# Antibody Fv variants against a bacterial stress-response A/B barrel domain-containing protein

Target sequence: MFLPPFRSFVSTMPRLAHQVFFTTKDRSDETINALLDDCQTYLNDHPGLVSFAVGRCEPEYDRPVNMDFDVVLHTVFEDRAAHDAYQTAPRHLEFIERQKPNWAEVRVFDSNLRD

Starting Fv, with heavy chain (HC) and light chain (LC) each numbered sequentially: VH: QVQLVQSGAEVKKPGSSVKVSCKASGGTFEASKISWVRQAPGQGLEYLGEVSNYSDKTNYNKKFKGRVTITADKSTSTAYMELSSLRSEDTAVYYCARWEFRDFFFGWQLDYWGQGTMVTVSS VL: DVVMTQSPLSLPVTLGQPASISCRSSQSLLFFNGNNLLNWFQQRPGQSPRRLIYKASTRDSGVPDRFSGSGSGTDFTLKISRVEAEDVGVYYCMQDLETPYTFGQGTKLEIK

Backbone model:
Amino acid sequence: MFLPPFRSFVSTMPRLAHQVFFTTKDRSDETINALLDDCQTYLNDHPGLVSFAVGRCEPEYDRPVNMDFDVVLHTVFEDRAAHDAYQTAPRHLEFIERQKPNWAEVRVFDSNLRD
Amino acid sequence: QVQLVQSGAEVKKPGSSVKVSCKASGGTFEASKISWVRQAPGQGLEYLGEVSNYSDKTNYNKKFKGRVTITADKSTSTAYMELSSLRSEDTAVYYCARWEFRDFFFGWQLDYWGQGTMVTVSS
Amino acid sequence: DVVMTQSPLSLPVTLGQPASISCRSSQSLLFFNGNNLLNWFQQRPGQSPRRLIYKASTRDSGVPDRFSGSGSGTDFTLKISRVEAEDVGVYYCMQDLETPYTFGQGTKLEIK
């Protein structure tokens, strides 16, 4: 009974993609770069973080894409529990306190990924 | 469950200082903020300032600038508020109040209050 | 600083009747997430404040449904549909949009 096939149940806990689109109040390069730097410093290297990327809105496409943001954060966590722990991690809280005054809008998309 | 227990009542002379403690139990102290609010007899509530336990950053009401110092000791889960250069009008009940982090989007919510500490300043 | 103004400051109410308390802020309390950062607290005689309502209209856990909050921007209201004896106390609104956080003057509710 203590040797179940549930090693494969790891596949029943989907990875969680956490994507965040920030629009800053003044939309200046200085404010945007500070946000990018803080994302790199405070939001990378958390337990259970599988993938991390942060970037700016691509300005050169002329097809109808959504360009109503300044910075995107792309993260993937190994499961929901890892993402929940990240939310209250001291470095994440410090990021929020440092950057929240500069936010005009923040849109968050959390997705369960297929394996 | 979160509880906040404050130090006992104090009687002080004008010109002295008082330091009130607020020991937290339950929850995750490092993810919280502790604010201090006072209430003079028969009066309303007045915010003094706060400490963010995850960063040790403080914010003070400018009305009390230079007289209020708020600190936290993570090892004992205790916050402190020190008010210096006491005057008779500083006679009040001093409350600590704890902000819990809800999530990224909503931030901190003020959920819990200490029992209050009466500070009497008399000449 | 954001100035919070309550009315009335004294509210005698007949047991079982409704009560209404107004709170006005000197600037909009609307936050980027669509919430109004306005709280209501109850302070019973001799007790610490207790939160009743946050985000202008969300009741805190364990708060009876006879309490309701409403309003947006700069004008907010706390209503008690049927006042009970245990509702005696002082009610405060508070903004938590920006520091220093500020309270209204308080409304003392009494049974007449």

All structures and binding outcomes here came from computed models of the complex, and none was measured.

## CDR-H2, CDR-L1 and the target helix

Round 1 tried HC Lys57Asp in CDR-H2, where the lysine only grazed the target's Glu97. I'd call this swap a predicted loser for binding, so the starting design remained the parent sequence, meaning the best so far. The variant could not be placed reliably on the target, perhaps because the new carboxylate was repelled by target Glu94 and Glu97.

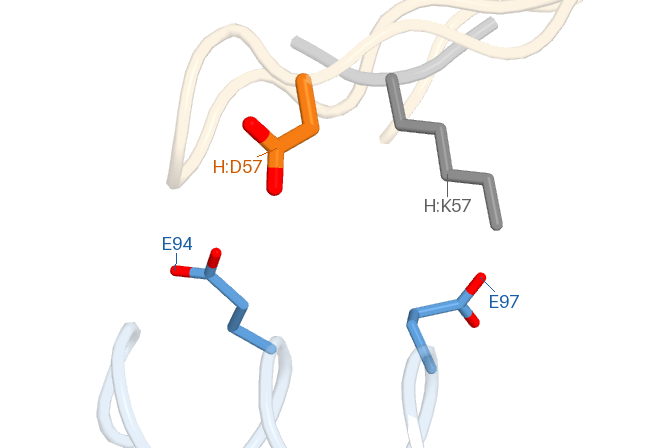
HC Lys57Asp is shown with the old side chain in gray, the new one in orange, and target Glu94 and Glu97 in blue. Each close-up shows one of several predicted models, with close polar atoms joined by dashes; only those that persist from model to model count as bonds in the text.

In round 2, HC Tyr54Ala removed a ring that lay against Pro90, Leu93 and Glu94 of the target helix and hydrogen-bonded to its Glu97. Set against the parent sequence, the variant was inferior in predicted binding. No dependable pose emerged, and a methyl group was presumably too small to cover that surface.

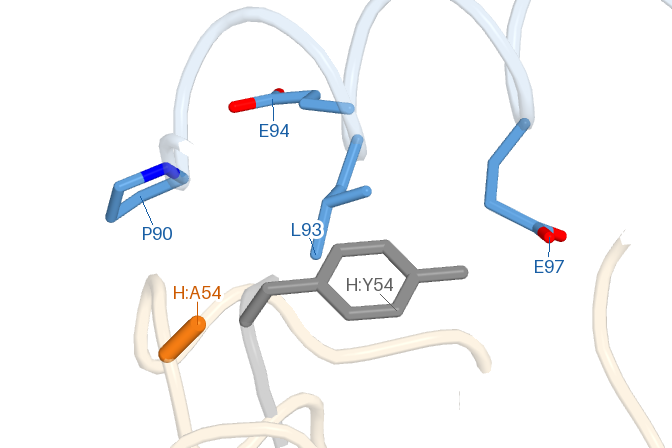
HC Tyr54Ala is shown with target Pro90, Leu93, Glu94 and Glu97.

Round 3 combined HC Asp103Gly + LC Phe31His. The CDR-H3 aspartate had no lasting target contact, while the CDR-L1 phenylalanine rested against target Lys100. If both swaps were made, the Fv was expected to bind worse. The models gave no trustworthy placement, and a more flexible CDR-H3 or poorer packing on the lysine could each have been responsible.

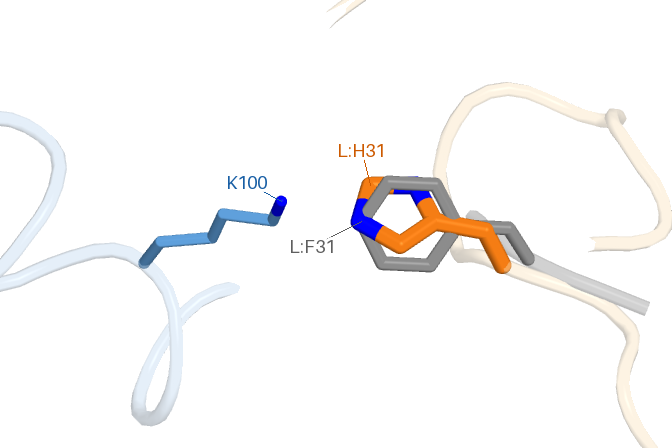
LC Phe31His is shown with target Lys100.

Round 4 made HC Ser55Tyr, enlarging a residue that just brushed target Glu94 and Glu97. With this swap, the Fv likely ranked below the parent sequence as a binder. Its pose was uncertain, so crowding of the helix by the large ring was only a possible explanation.

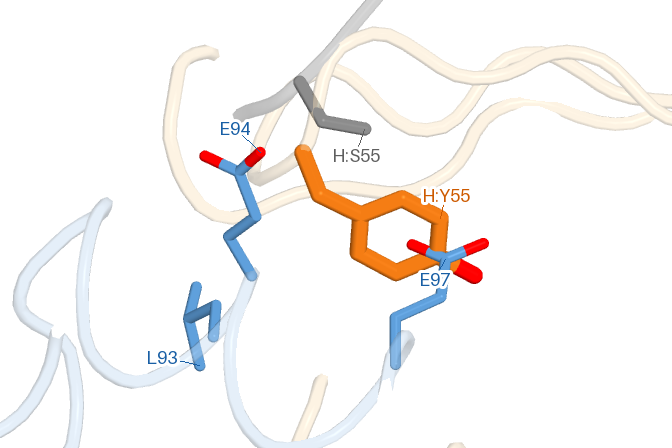
HC Ser55Tyr is laid onto the parent sequence's pose, with target Leu93, Glu94 and Glu97.

## Aromatic side chains at the strands and helix

Round 5 paired HC Phe104Leu + HC Phe105Asn in CDR-H3. HC Phe104 sat against target Ile96, Trp103, Val106 and Val108, a hydrophobic patch spanning helix, loop and strand, whereas HC Phe105 hardly reached target Val106. I'd call the pair neutral for predicted binding, and it was not kept. The leucine held all of its predecessor's partners except target Val108, and the asparagine made no steady contact. This suggested that the patch did not strictly need an aromatic ring.

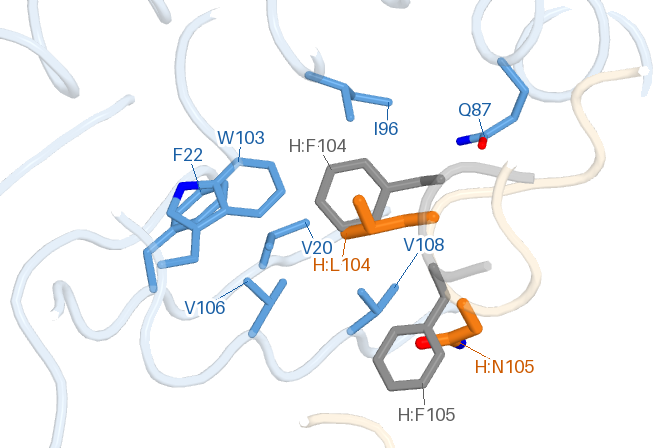
HC Phe104Leu + HC Phe105Asn is shown with target Val20, Phe22, Gln87, Ile96, Trp103, Val106 and Val108.

Round 6 tested HC Tyr54Phe, taking the hydroxyl from the residue that covered target Pro90, Leu93 and Glu94 and hydrogen-bonded to Glu97. Compared with the parent sequence, its computed binding was far superior, and the swap was carried forward.

The phenylalanine packed against all four target residues. HC Ser55 gained a hydrogen bond to target Glu97, and HC Phe101 and HC Asp103 both reached target Gln87. A partly buried hydroxyl must give up its bonds to water, so removing it may have saved that cost and let the loops settle better.

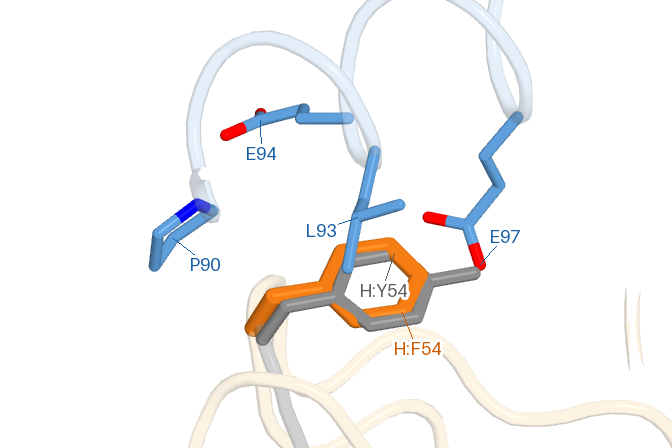
HC Tyr54Phe is shown with target Pro90, Leu93, Glu94 and Glu97.

Round 7 used HC Phe54Val to replace that ring, and its four contacts on the helix, with a short branched side chain. Once this swap was made, the Fv was predicted to bind far worse. No reliable pose was found. Together with the alanine result, this implied that the position needed the reach and flat face of a ring as well as hydrophobicity.

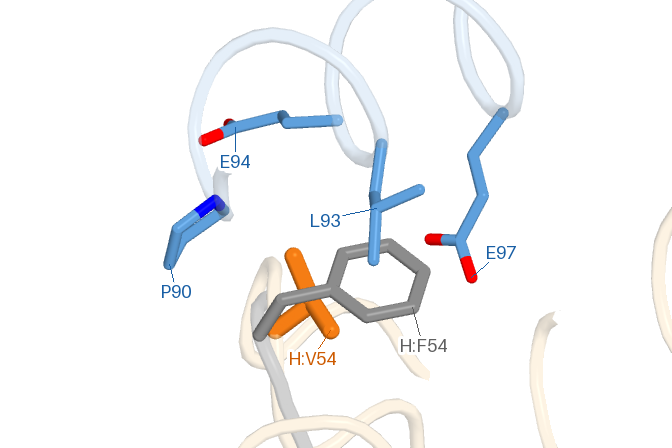
HC Phe54Val is shown with target Pro90, Leu93, Glu94 and Glu97.

Round 8 introduced HC Phe105Leu, at a residue that by then had no consistent hold on the target. With leucine there, the Fv likely ranked above the parent sequence as a binder, and it became the new parent. The leucine met target Val108, while HC Phe101 lost touch with target Thr88. The smaller, more flexible side chain probably fitted against the strand where the ring had not.

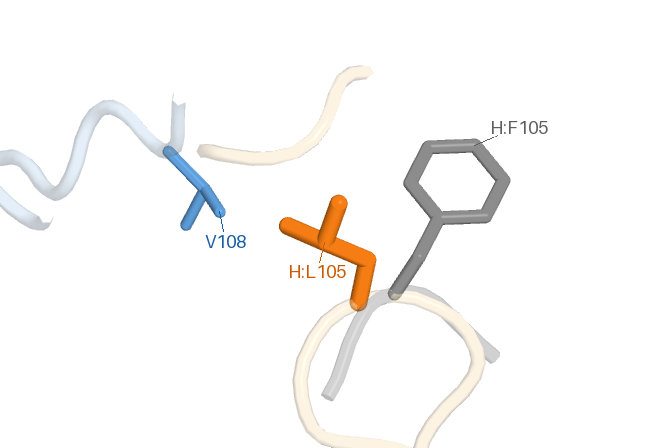
HC Phe105Leu is shown with target Val108.

Round 9 joined HC Phe104Ile + LC Phe31Glu. HC Phe104 still covered the hydrophobic patch and now made a backbone hydrogen bond to target Gln87, while LC Phe31 leaned on target Lys100. I'd call this pair a winner for predicted binding, and both swaps entered the parent sequence.

The isoleucine kept the backbone bond and the packing against target Ile96, Trp103 and Val106, trading Val108 for Phe22. The glutamate stayed against target Lys100 and added a salt bridge to it. HC Leu105 gained target Val106, and LC Phe32 gained target Lys100 and Ala104. In exchange, HC Ser52 and HC Ser55 lost their hydrogen bonds to target Glu97, and HC Phe54 left target Glu94. Charge pairing and a closer hydrophobic fit were both plausible contributors, but neither swap was tested alone.

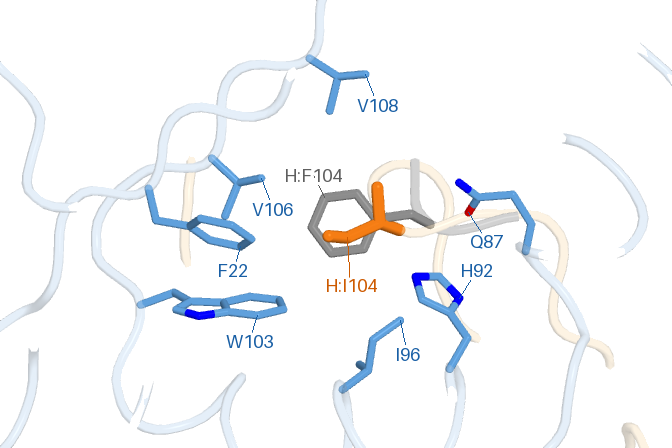
HC Phe104Ile is shown with target Phe22, Gln87, His92, Ile96, Trp103, Val106 and Val108.

## Around target Gln87 and Thr88

Round 10 made HC Ala31Leu in CDR-H1, where the alanine touched target Thr88. Against the parent sequence, the variant's modelled binding was inferior. Leucine reached only the same threonine, and HC Ile104 and HC Leu105 both lost target Val106. Extra bulk at this edge may have tilted CDR-H3 away from the strand.

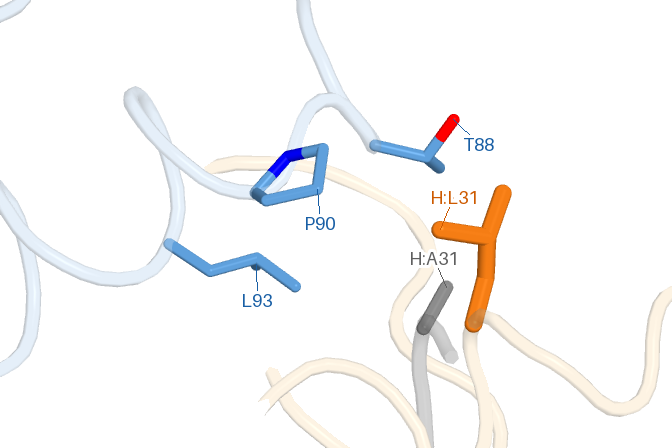
HC Ala31Leu is shown with target Thr88, Pro90 and Leu93.

In round 11, HC Ile104Gln put an amide in place of the side chain lodged among target Phe22, Ile96, Trp103 and Val106. If this swap was made, weaker binding was expected. Glutamine kept the backbone bond, hydrogen-bonded to target His18 and Gln87 and touched Val108, but it gave up all four of isoleucine's packing partners. The polar bonds apparently did not repay the lost hydrophobic burial.

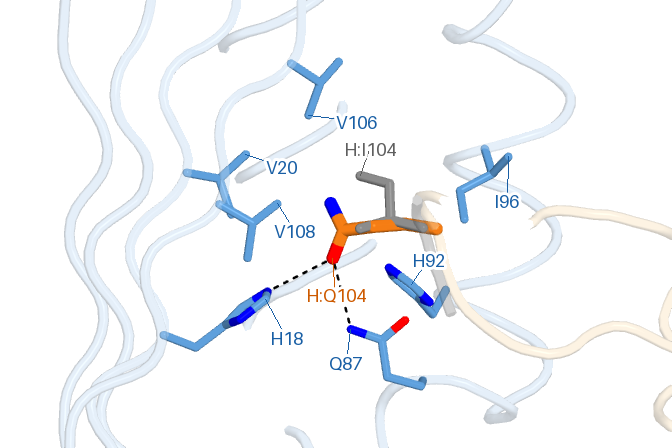
HC Ile104Gln is shown with target His18, Val20, Gln87, His92, Ile96, Val106 and Val108.

Round 12 tried HC Phe101Ile, replacing a ring that spanned target Gln87, Leu93 and Ile96. With isoleucine there, the Fv likely fell below the parent sequence as a binder. Of those contacts only Leu93 remained. HC Ile104 also lost target Phe22 and Val106, and HC Leu105 lost the same valine, although CDR-H2 gained contacts with target Glu94 and Glu97. The ring seemed to help brace CDR-H3 over the hydrophobic patch.

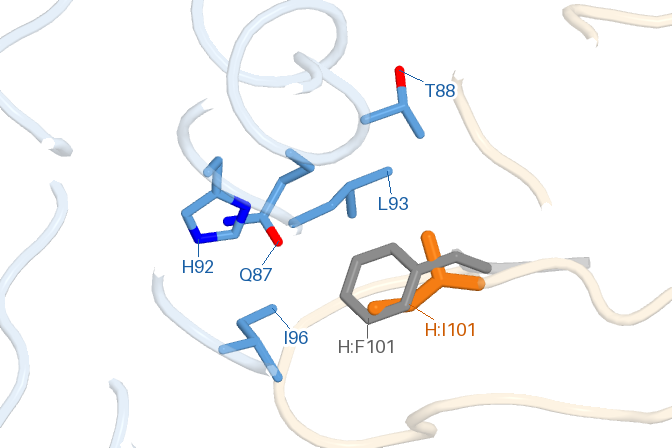
HC Phe101Ile is shown with target Gln87, Thr88, His92, Leu93 and Ile96.

## Charged residues along the helix

Round 13 tested HC Lys57Asn, at a lysine that now formed a salt bridge with target Glu94. I'd call the swap neutral for modelled binding, and the lysine stayed. The asparagine and HC Ser52 hydrogen-bonded to target Glu97, HC Phe54 regained target Glu94, and LC Asn33 lost its packing against target Val106. One polar contact apparently stood in for another, suggesting that the aspartate of round 1 had suffered mainly from its negative charge.

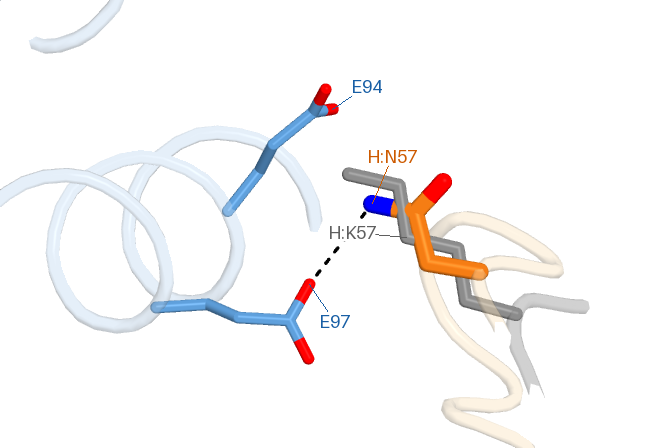
HC Lys57Asn is shown with target Glu94 and Glu97.

Round 14 combined HC Asp103Arg + LC Glu31Gly. The aspartate lay against target Gln87, and the glutamate paired with target Lys100. Set beside the parent sequence, the variant was inferior in computed binding.

Arginine still touched target Gln87, but glycine held nothing. HC Phe101 and HC Ile104 lost their links to that glutamine, and the latter also left target Phe22. Target Glu97 gained a salt bridge from HC Lys33 and a hydrogen bond from HC Ser52, but came close to the like-charged HC Glu50. Losing the bridge to target Lys100 probably hurt, though the arginine's effect could not be separated from it.

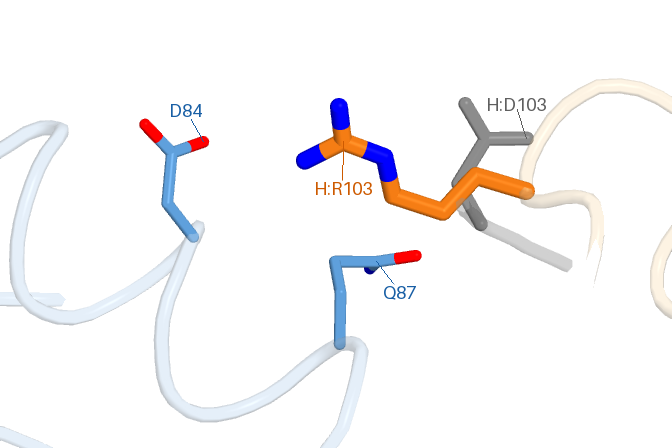
HC Asp103Arg is shown with target Asp84 and Gln87.

## The strand edge and hydrophobic patch

Round 15 made LC Asn33Arg. The asparagine shared a backbone-to-backbone hydrogen bond with target Ala104, lay against Glu105 and Val106 of the same strand, and hydrogen-bonded to that valine's backbone. Once arginine was put there, the Fv was predicted to bind far worse. It found no stable contact, HC Ile104 lost target Phe22, and both HC Ile104 and HC Leu105 lost target Val106, though HC Phe54 regained target Glu94. A short amide probably matched the strand's backbone in a way the long arginine could not.

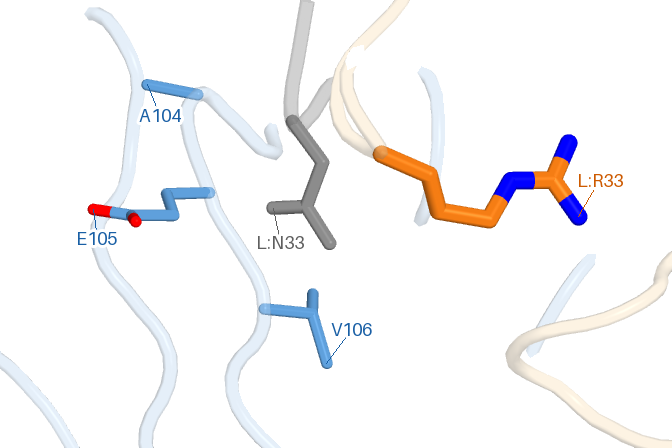
LC Asn33Arg is shown with target Ala104, Glu105 and Val106.

Round 16 tried HC Ile104Tyr, at the residue contacting target Phe22, Ile96, Trp103 and Val106. With tyrosine, the Fv likely ranked far below the parent sequence as a binder. The ring touched only target Val106 and Val108, and the backbone bond to target Gln87 disappeared. HC Phe101, HC Leu105 and LC Asn33 also lost contacts. Since phenylalanine had fitted here earlier, the likely problem was the added hydroxyl in nonpolar surroundings.

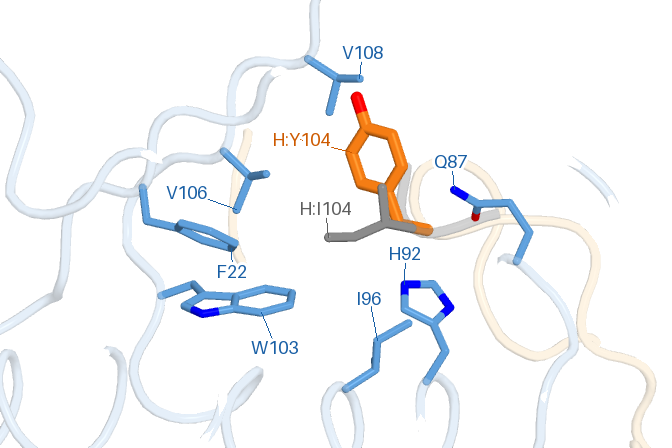
HC Ile104Tyr is shown with target Phe22, Gln87, His92, Ile96, Trp103, Val106 and Val108.

## The whole interface

The best design came from round 9 and carried HC Tyr54Phe + HC Phe104Ile + HC Phe105Leu + LC Phe31Glu. Its interface was modelled with confidence, and its predicted binding was far better than that of the starting design.

Final sequence: VH: QVQLVQSGAEVKKPGSSVKVSCKASGGTFEASKISWVRQAPGQGLEYLGEVSNFSDKTNYNKKFKGRVTITADKSTSTAYMELSSLRSEDTAVYYCARWEFRDILFGWQLDYWGQGTMVTVSS VL: DVVMTQSPLSLPVTLGQPASISCRSSQSLLEFNGNNLLNWFQQRPGQSPRRLIYKASTRDSGVPDRFSGSGSGTDFTLKISRVEAEDVGVYYCMQDLETPYTFGQGTKLEIK

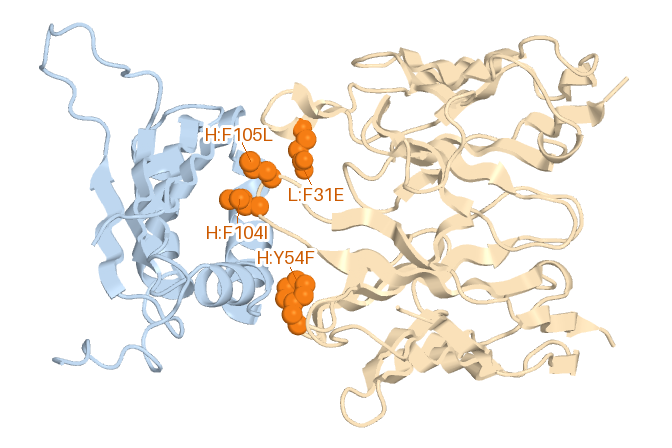
The final complex is shown with the target in pale blue, the binder in pale orange, and side chains that differ from the start as orange spheres.

On the target helix, the predictions favored phenylalanine at HC 54, over Pro90 and Leu93, and at HC 101, over Gln87, Leu93 and Ile96. On the target's hydrophobic patch they favored branched aliphatic side chains, with HC Ile104 reaching Phe22 and Trp103 and HC Leu105 covering Val106 and Val108. The preferred polar partners were LC Asn33 along the strand backbone and, on evidence from paired swaps only, LC Glu31 opposite target Lys100. HC 57 accepted lysine or asparagine.

The models argued against small side chains at HC 54, isoleucine at HC 101, polar groups at HC 104, added bulk at HC 31 or HC 55, an acid at HC 57 and arginine at LC 33. Extra hydrogen bonds generally did not compensate when CDR-H3 lost its hydrophobic packing.